Biochemist: The target is a DUF559 domain-containing protein from Bacillota: MTKEERHLWYDFLRNYPYRFRRQEIIGGFIADFYCDKAKLIVELDGSQHYEQSSQKSDFLRTAYFESLNIKVIRFSNLDVLNSFEGVCQAIHLAVEYTLQAHRVPAHL

The starting nanobody, numbered sequentially along its chain, is: DVQLVESGGGLVQPGGSLRLSCAASESSLSIIIMAWYRQGPGEQRELVAVILSTGQKIYADSVKGRFTISRDNAKNMVYLLMSNLRPEDTAVYYCNRSRNGPWGQGTQVTVSS

The two are predicted to dock like this:
Amino acid sequence: MTKEERHLWYDFLRNYPYRFRRQEIIGGFIADFYCDKAKLIVELDGSQHYEQSSQKSDFLRTAYFESLNIKVIRFSNLDVLNSFEGVCQAIHLAVEYTLQAHRVPAHL
Amino acid sequence: DVQLVESGGGLVQPGGSLRLSCAASESSLSIIIMAWYRQGPGEQRELVAVILSTGQKIYADSVKGRFTISRDNAKNMVYLLMSNLRPEDTAVYYCNRSRNGPWGQGTQVTVSS
């Protein structure tokens, strides 16, 4: 794991109320962080995947995950270093959207 | 000194549209995460939309499909296009990189018949 991946994991995702898994294998791809409850992948630029990817490769990878109804959000390593709170808020917003969409108010 | 300036608010009827603008006096907005927040009467400030440095956009469920965040790097501006507005969208809207501030004056959006 890169320095930025360790920062995001240990300082936010490890203790997040909904479980994230690191380096999750999905359909022959490796996701940096995955939350199954939210169907959400979080990836950092400059990770192992970024080093193997061009813009076209990122497009194909994202299209594959979206075909499985899995949302992918990406941050730069600079986002983690310089805007860590913003990264955490964006992840939380993405998770909350999915969880709220699953809450049918049949008992209201 | 360095302030985020929100503009574009106003009074609008339900179903109407507004475009909010966010400018910074001394910082480039093009390479950082930017967000729109809102605070309704008697409510806590809530995150509404985020644009990532990668250009990806994330929305609160309450506004998805109606609001669009965008960025214009040439003008160093971030926008929130609001359509199909509802009375519950009435709030002071703020742009920021962090919920901890500093906050600008915001721009009032009032959706009322």
């Amino acid at each position: 794991m890169t320095k930025e991946e360790r920062h995001l994991w240990y300082d936010f995702l490890r203790n997040y109320p909904y479980r994230f898994r690191r380096q999750e294998i999905i359909g022959g791809f490796i996701a940096d962080f995955y939350c199954d409850k939210a169907k959400l992948i979080v990836e950092l630029d400059g990770s192992q995947h970024y080093e193997q990817s061009s813009q076209k490769s990122d497009f194909l990878r994202t299209a594959y995950f979206e075909s499985l109804n899995i949302k992918v959000i990406r941050f730069s390593n600079l986002d983690v270093l310089n805007s860590f709170e913003g990264v955490c808020q964006a992840i939380h917003l993405a998770v909350e959207y999915t969880l709220q969409a699953h809450r049918v108010p049949a008992h209201l | 000194d360095v302030q985020l300036v929100e503009s574009g608010g106003g009074l609008v009827q339900p179903g109407g549209s507004l475009r909010l603008s966010c400018a910074a006096s001394e910082s480039s907005l093009s390479i950082i995460i930017m967000a729109w927040y809102r605070q309704g009467p008697g409510e806590q400030r809530e995150l509404v939309a985020v644009i990532l440095s990668t250009g990806q956009k994330i929305y609160a469920d309450s506004v998805k499909g109606r609001f669009t965040i965008s960025r214009d790097n040439a003008k160093n501006m971030v926008y929130l296009l609001m359509s199909n507005l509802r009375p519950e969208d009435t709030a002071v809207y703020y742009c920021n990189r962090s919920r901890n501030g500093p906050w600008g004056q915001g721009t009032q959006v009032t959706v009322s018949s």

Structural biologist: All the structures and shifts in binding here are computed predictions, not measurements.

Biochemist: What do Q56L, Y59W and N100H do together?

Structural biologist: Binder Q56 hydrogen-bonds to the target backbone at V72 and R74 and rests against I73. Y59 grazes target L93 and Y97, and N100 hydrogen-bonds to target E85. Predicted binding is greatly reduced, with no reliable pose. Leucine cannot make glutamine's side-chain hydrogen bonds, which may contribute.

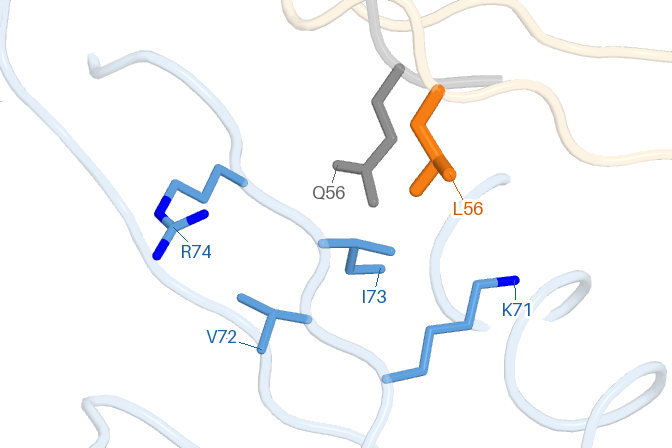
Q56L beside target K71, V72, I73 and R74, with the old side chain gray, the new one orange and target residues blue. Each close-up shows one of several predicted models, with close polar atoms joined by dashes; the text goes by what most predictions agree on, which may be fewer bonds.

Biochemist: And T54P with N100L?

Structural biologist: T54 hydrogen-bonds to the target's R74 backbone and touches F75, while N100 bonds to target E85. This pair sharply reduces predicted binding and leaves the pose uncertain. Proline might distort CDR2, but its effect cannot be separated from leucine's.

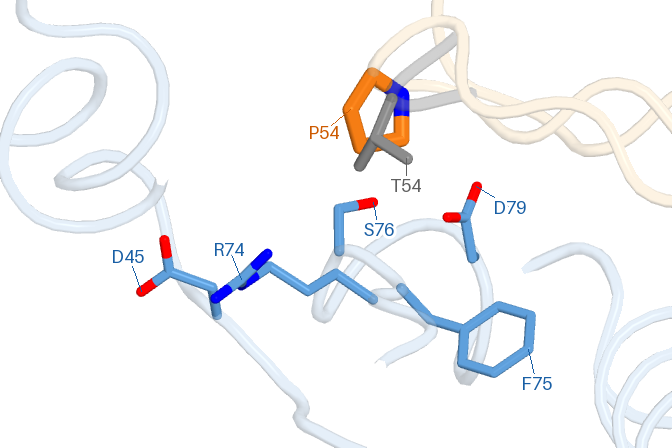
T54P near target D45, R74, F75 and D79.

Biochemist: What about L52I, Q56H and N100Y?

Structural biologist: L52 lies against target F75, Q56 holds the target's V72–R74 strand, and N100 bonds to its E85. Predicted binding is much reduced. Without a trustworthy pose, no single change can be blamed.

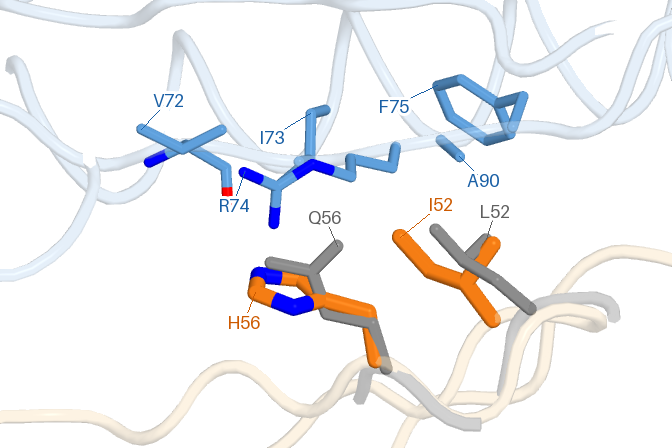
Q56H and L52I near target V72, I73, R74 and F75.

Biochemist: What does T54G do alone?

Structural biologist: It removes the side chain beside target R74 and F75. Predicted binding is essentially unchanged, so the starting design remains the incumbent. Glycine makes no lasting contact, suggesting that threonine's contacts add little.

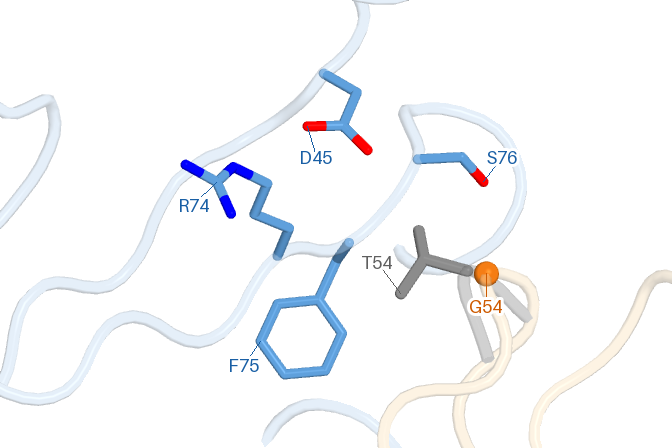
T54G near target D45, R74, F75 and S76.

Biochemist: And L52M?

Structural biologist: This replaces the leucine against target F75. Predicted binding is strongly reduced, and the binder cannot be placed reliably. Methionine is also hydrophobic but longer and more flexible, so shape probably matters here.

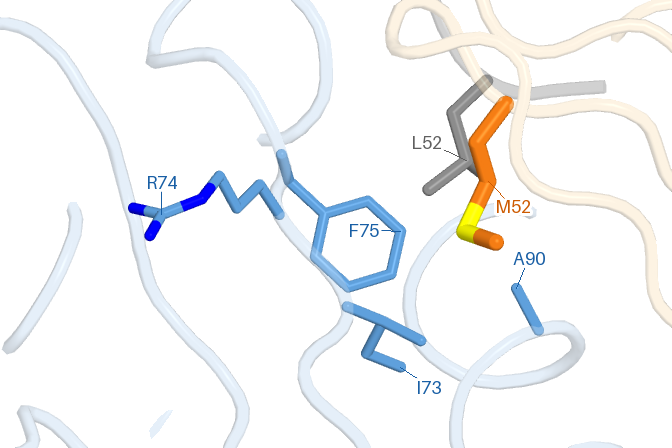
L52M near target I73, F75 and A90.

Biochemist: How about L52R with S98T?

Structural biologist: L52 touches target F75, and S98 in CDR3 hydrogen-bonds to target E85. The result is greatly reduced predicted binding, without a dependable pose. A charge probably suits the hydrophobic patch poorly, though S98T may contribute.

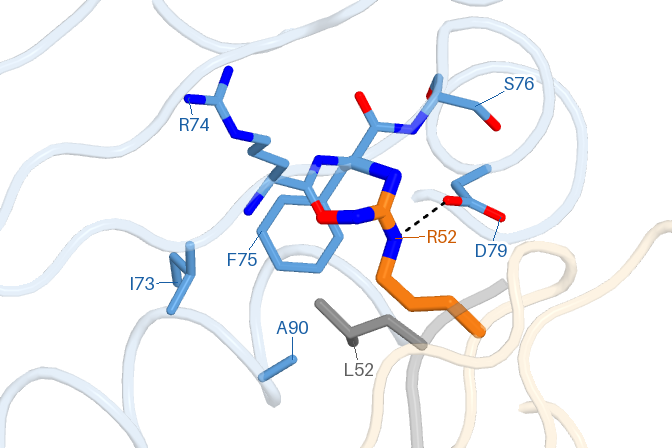
L52R near target I73, F75, D79 and A90.

Biochemist: What happens with I31Y?

Structural biologist: I31, in CDR1, only brushes target D79. Predicted binding is improved, and this variant becomes the incumbent. Tyrosine finds no stable partner, and binder S98 loses its bond to target E85, so the contacts don't explain the gain.

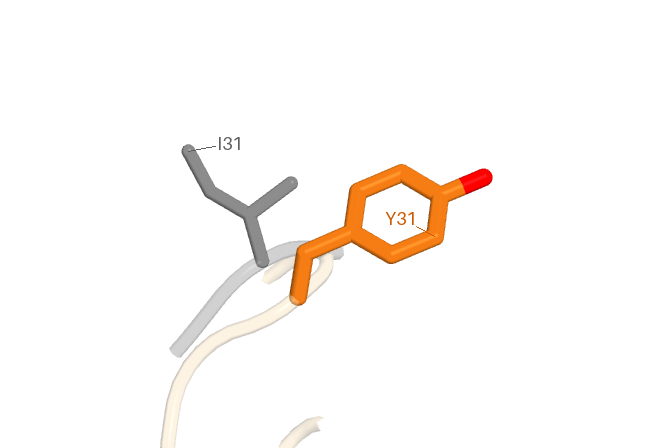
I31Y, with no target residue close enough to draw.

Biochemist: And adding I58L and N100D?

Structural biologist: I58 sits against target I73, A90, L93 and A94, and N100 bonds to target E85. The pair improves predicted binding, and both join the incumbent. Leucine keeps the target's helical A90, L93 and A94 but leaves I73, while aspartate puts a negative charge near the negative E85. A better leucine fit might outweigh that repulsion, but neither change is tested alone.

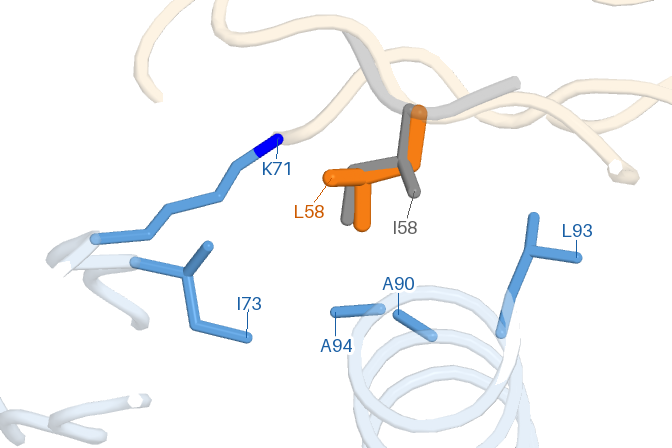
I58L near target I73, A90, L93 and A94.

Biochemist: What about Y59I?

Structural biologist: Y59 has only glancing contact with target L93 and Y97. Predicted binding is sharply reduced. Isoleucine makes no persistent contact, but so small a loss hardly explains the result; perhaps tyrosine supports the nanobody's own structure.

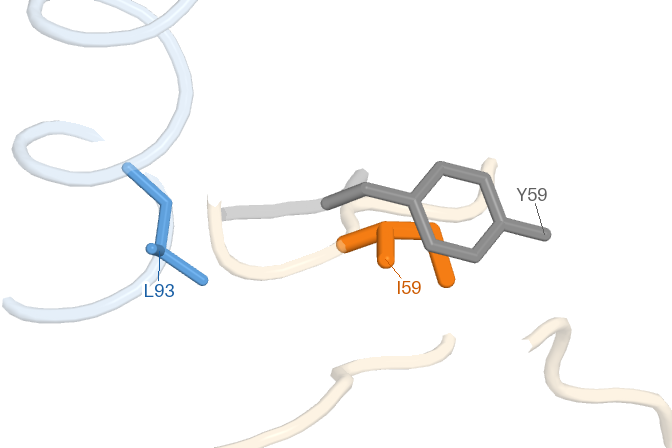
Y59I near target L93.

Biochemist: How do L52V, T54E and D100N fare?

Structural biologist: In the incumbent, these positions lie by target F75, R74 and E85, respectively. Predicted binding is greatly reduced. Valine still reaches F75, glutamate finds no steady partner, and asparagine skims E85. Binder Y31 gains contact with target L78, and I33 with target S83. A smaller side chain at 52 or an acid at 54 may cost more than relieving the repulsion returns.

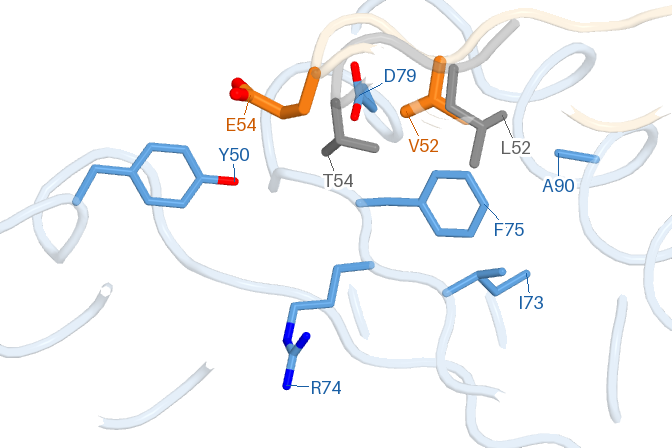
L52V and T54E near target I73, R74, F75 and D79.

Biochemist: And Q56I, K57A and D100G?

Structural biologist: Q56 bonds to the target's V72 backbone and touches I73, K57 has no regular contact, and D100 neighbors target E85. Predicted binding is reduced. Neither I56 nor A57 engages the target, and G100 just grazes E85. Binder I33 gains target S83 and L58 regains target I73, but these may not repay the lost bond to the strand.

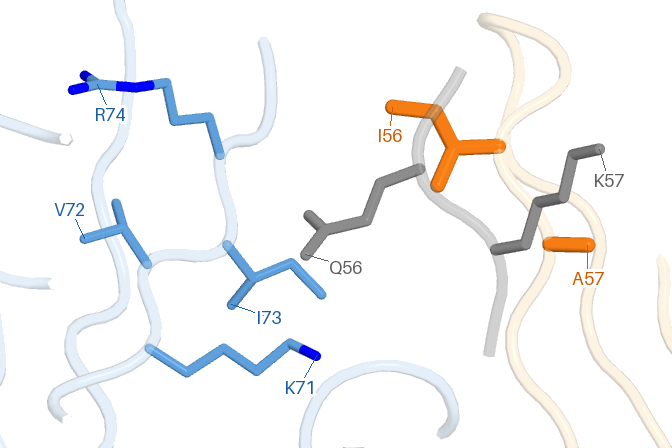
Q56I and K57A near target K71, V72, I73 and R74.

Biochemist: What of S53Y, Q56W and D100Y?

Structural biologist: S53 hydrogen-bonds to target D79, Q56 holds the target strand, and D100 sits by target E85. Here predicted binding is heavily reduced, and no clear pose emerges. Bulky aromatic rings may crowd sites that held smaller polar groups.

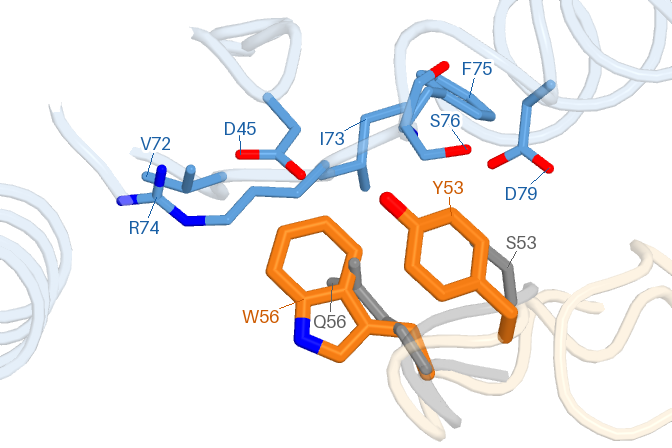
Q56W and S53Y laid onto the incumbent's pose, near target V72, I73, R74 and D79.

Biochemist: What does S28I do?

Structural biologist: S28, in CDR1, has no consistent contact with the target. Predicted binding is greatly reduced, with the pose unresolved. Contacts offer no explanation, though the loop's shape might be affected.

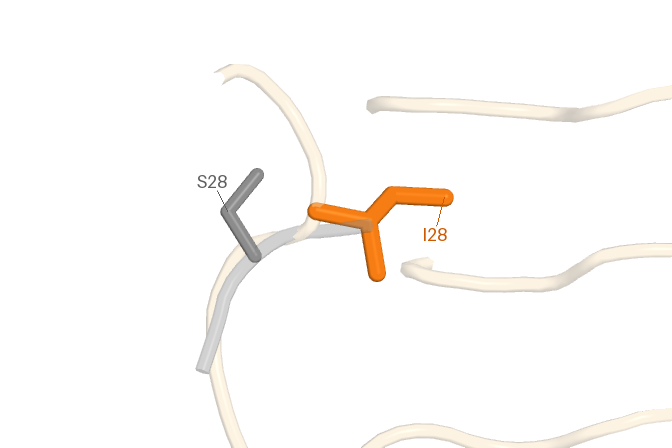
S28I laid onto the incumbent's pose, with no target residue close enough to draw.

Biochemist: And Q56L by itself?

Structural biologist: The glutamine bonds to the target's V72 backbone and leans on I73. Replacing it strongly reduces predicted binding and leaves no credible pose. The strand's backbone probably needs a well-placed amide partner, consistent with the losses in variants carrying histidine, isoleucine or tryptophan here.

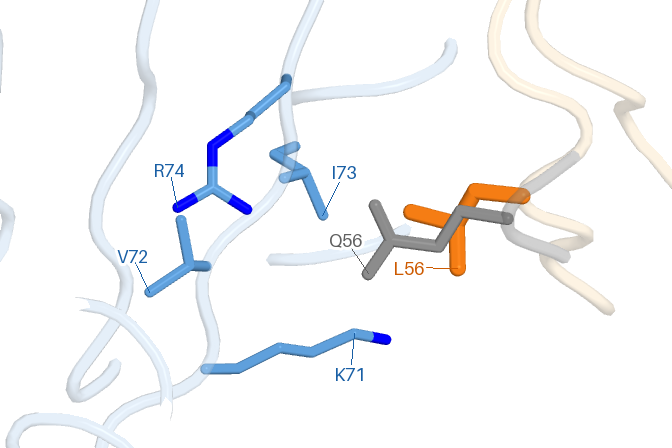
Q56L near target K71, V72, I73 and R74.

Biochemist: How about I33V?

Structural biologist: I33, in CDR1, nestles against target F75, D79 and V87. Predicted binding is much reduced, and the binder's placement becomes uncertain. Valine is just one carbon smaller, suggesting that this spot must be filled closely.

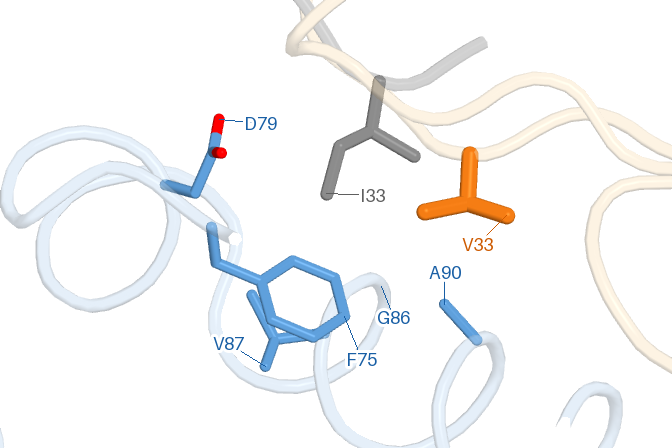
I33V near target F75, D79, G86 and V87.

Biochemist: What happens with T54R, S98N and R99P?

Structural biologist: T54 rests on target R74. S98 and R99 lightly touch target E85, with R99 also brushing target Q89. Predicted binding is improved, and all three enter the incumbent.

R54 forms a salt bridge with target D45 while still touching R74. N98 meets target S83 and hydrogen-bonds to the G86 backbone, and P99 lies against target E85 and Q89. Elsewhere, binder I33 gains a backbone bond to target D79, L52 reaches target I73, and R97 settles on target S83, although I33 leaves target V87 and S53 loses its bond to D79. Charge pairing and a stiffer, closer CDR3 could both help, but the credit cannot be divided.

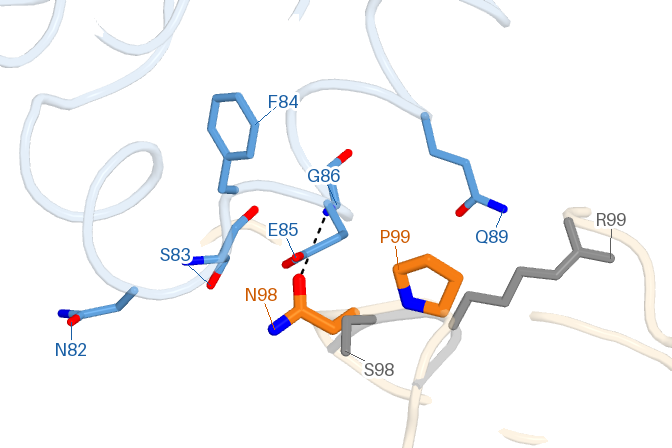
S98N and R99P near target S83, E85, G86 and Q89.

Biochemist: And R97A?

Structural biologist: Binder R97 lies against target S83. With alanine, predicted binding is sharply reduced. That contact disappears, as do N98's contact with S83, I33's backbone bond to target D79 and Q56's bond to target R74. I33 regains target V87 and S53 bonds to D79 again. The long arginine may help seat several loops at once.

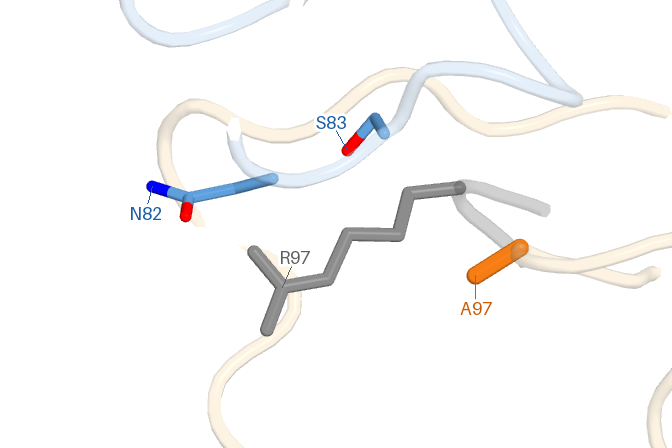
R97A near target N82 and S83.

Biochemist: What about I33F?

Structural biologist: I33 touches target F75 and D79, and its backbone bonds to D79. This change greatly reduces predicted binding. Phenylalanine keeps D79 and reaches target G86 and A90, but loses F75, and CDR3's contacts around target S83 rearrange. Taken with valine's result, this suggests a site sized for isoleucine.

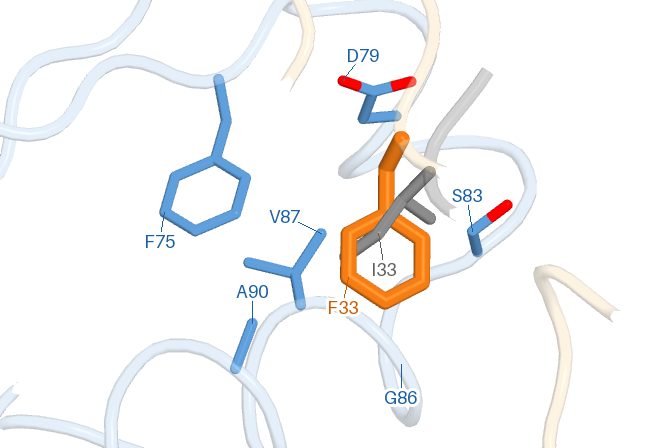
I33F near target F75, D79, G86 and A90.

Biochemist: And S53T?

Structural biologist: S53 now only skims target R74, F75, S76 and D79. Predicted binding is strongly reduced. Threonine hydrogen-bonds to D79, but binder I33 loses its own bond there, L52 leaves target I73, and R97 trades target S83 for the N82 backbone. I33 does pick up target S83 and V87. The added methyl may nudge the loops into a poorer overall fit.

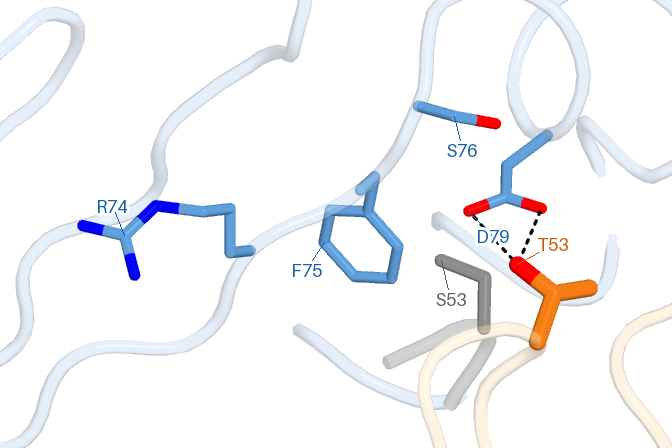
S53T near target R74, F75, S76 and D79.

Biochemist: Which design is best overall?

Structural biologist: The incumbent carrying I31Y, T54R, I58L, S98N, R99P and N100D. Its predicted binding is greatly improved over the start, and its interface is modelled with confidence.

Its sequence is: DVQLVESGGGLVQPGGSLRLSCAASESSLSYIIMAWYRQGPGEQRELVAVILSRGQKLYADSVKGRFTISRDNAKNMVYLLMSNLRPEDTAVYYCNRNPDGPWGQGTQVTVSS

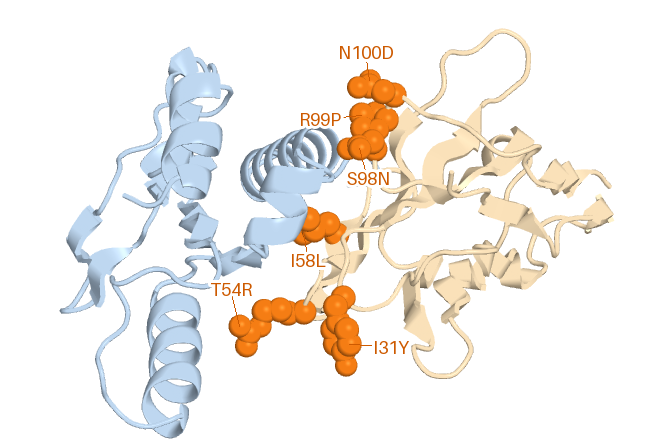
The whole final complex, with the target pale blue, the binder pale orange and side chains that differ from the start as orange spheres.

Biochemist: So what does this target want from a binder?

Structural biologist: The predictions favor closely fitted aliphatic side chains on its hydrophobic face: binder I33 and L52 against target F75, and L58 against target A90, L93 and A94. Around these they favor glutamine at 56 for the strand's backbone, a small serine at 53, and arginine at 97 against target S83. Binder R54, N98 and P99 are favored as a group, supplying a positive charge for target D45 and a close fit along the target's S83–Q89 helix. The framework also takes part, with Y37 and L47 meeting target Q89, though neither is varied.

The predictions argue against resizing 33, 52 or 53, making 56 hydrophobic, or trimming 97 to alanine. They also favor keeping binder S28 and Y59, so a residue that hardly meets the target is not necessarily free to change.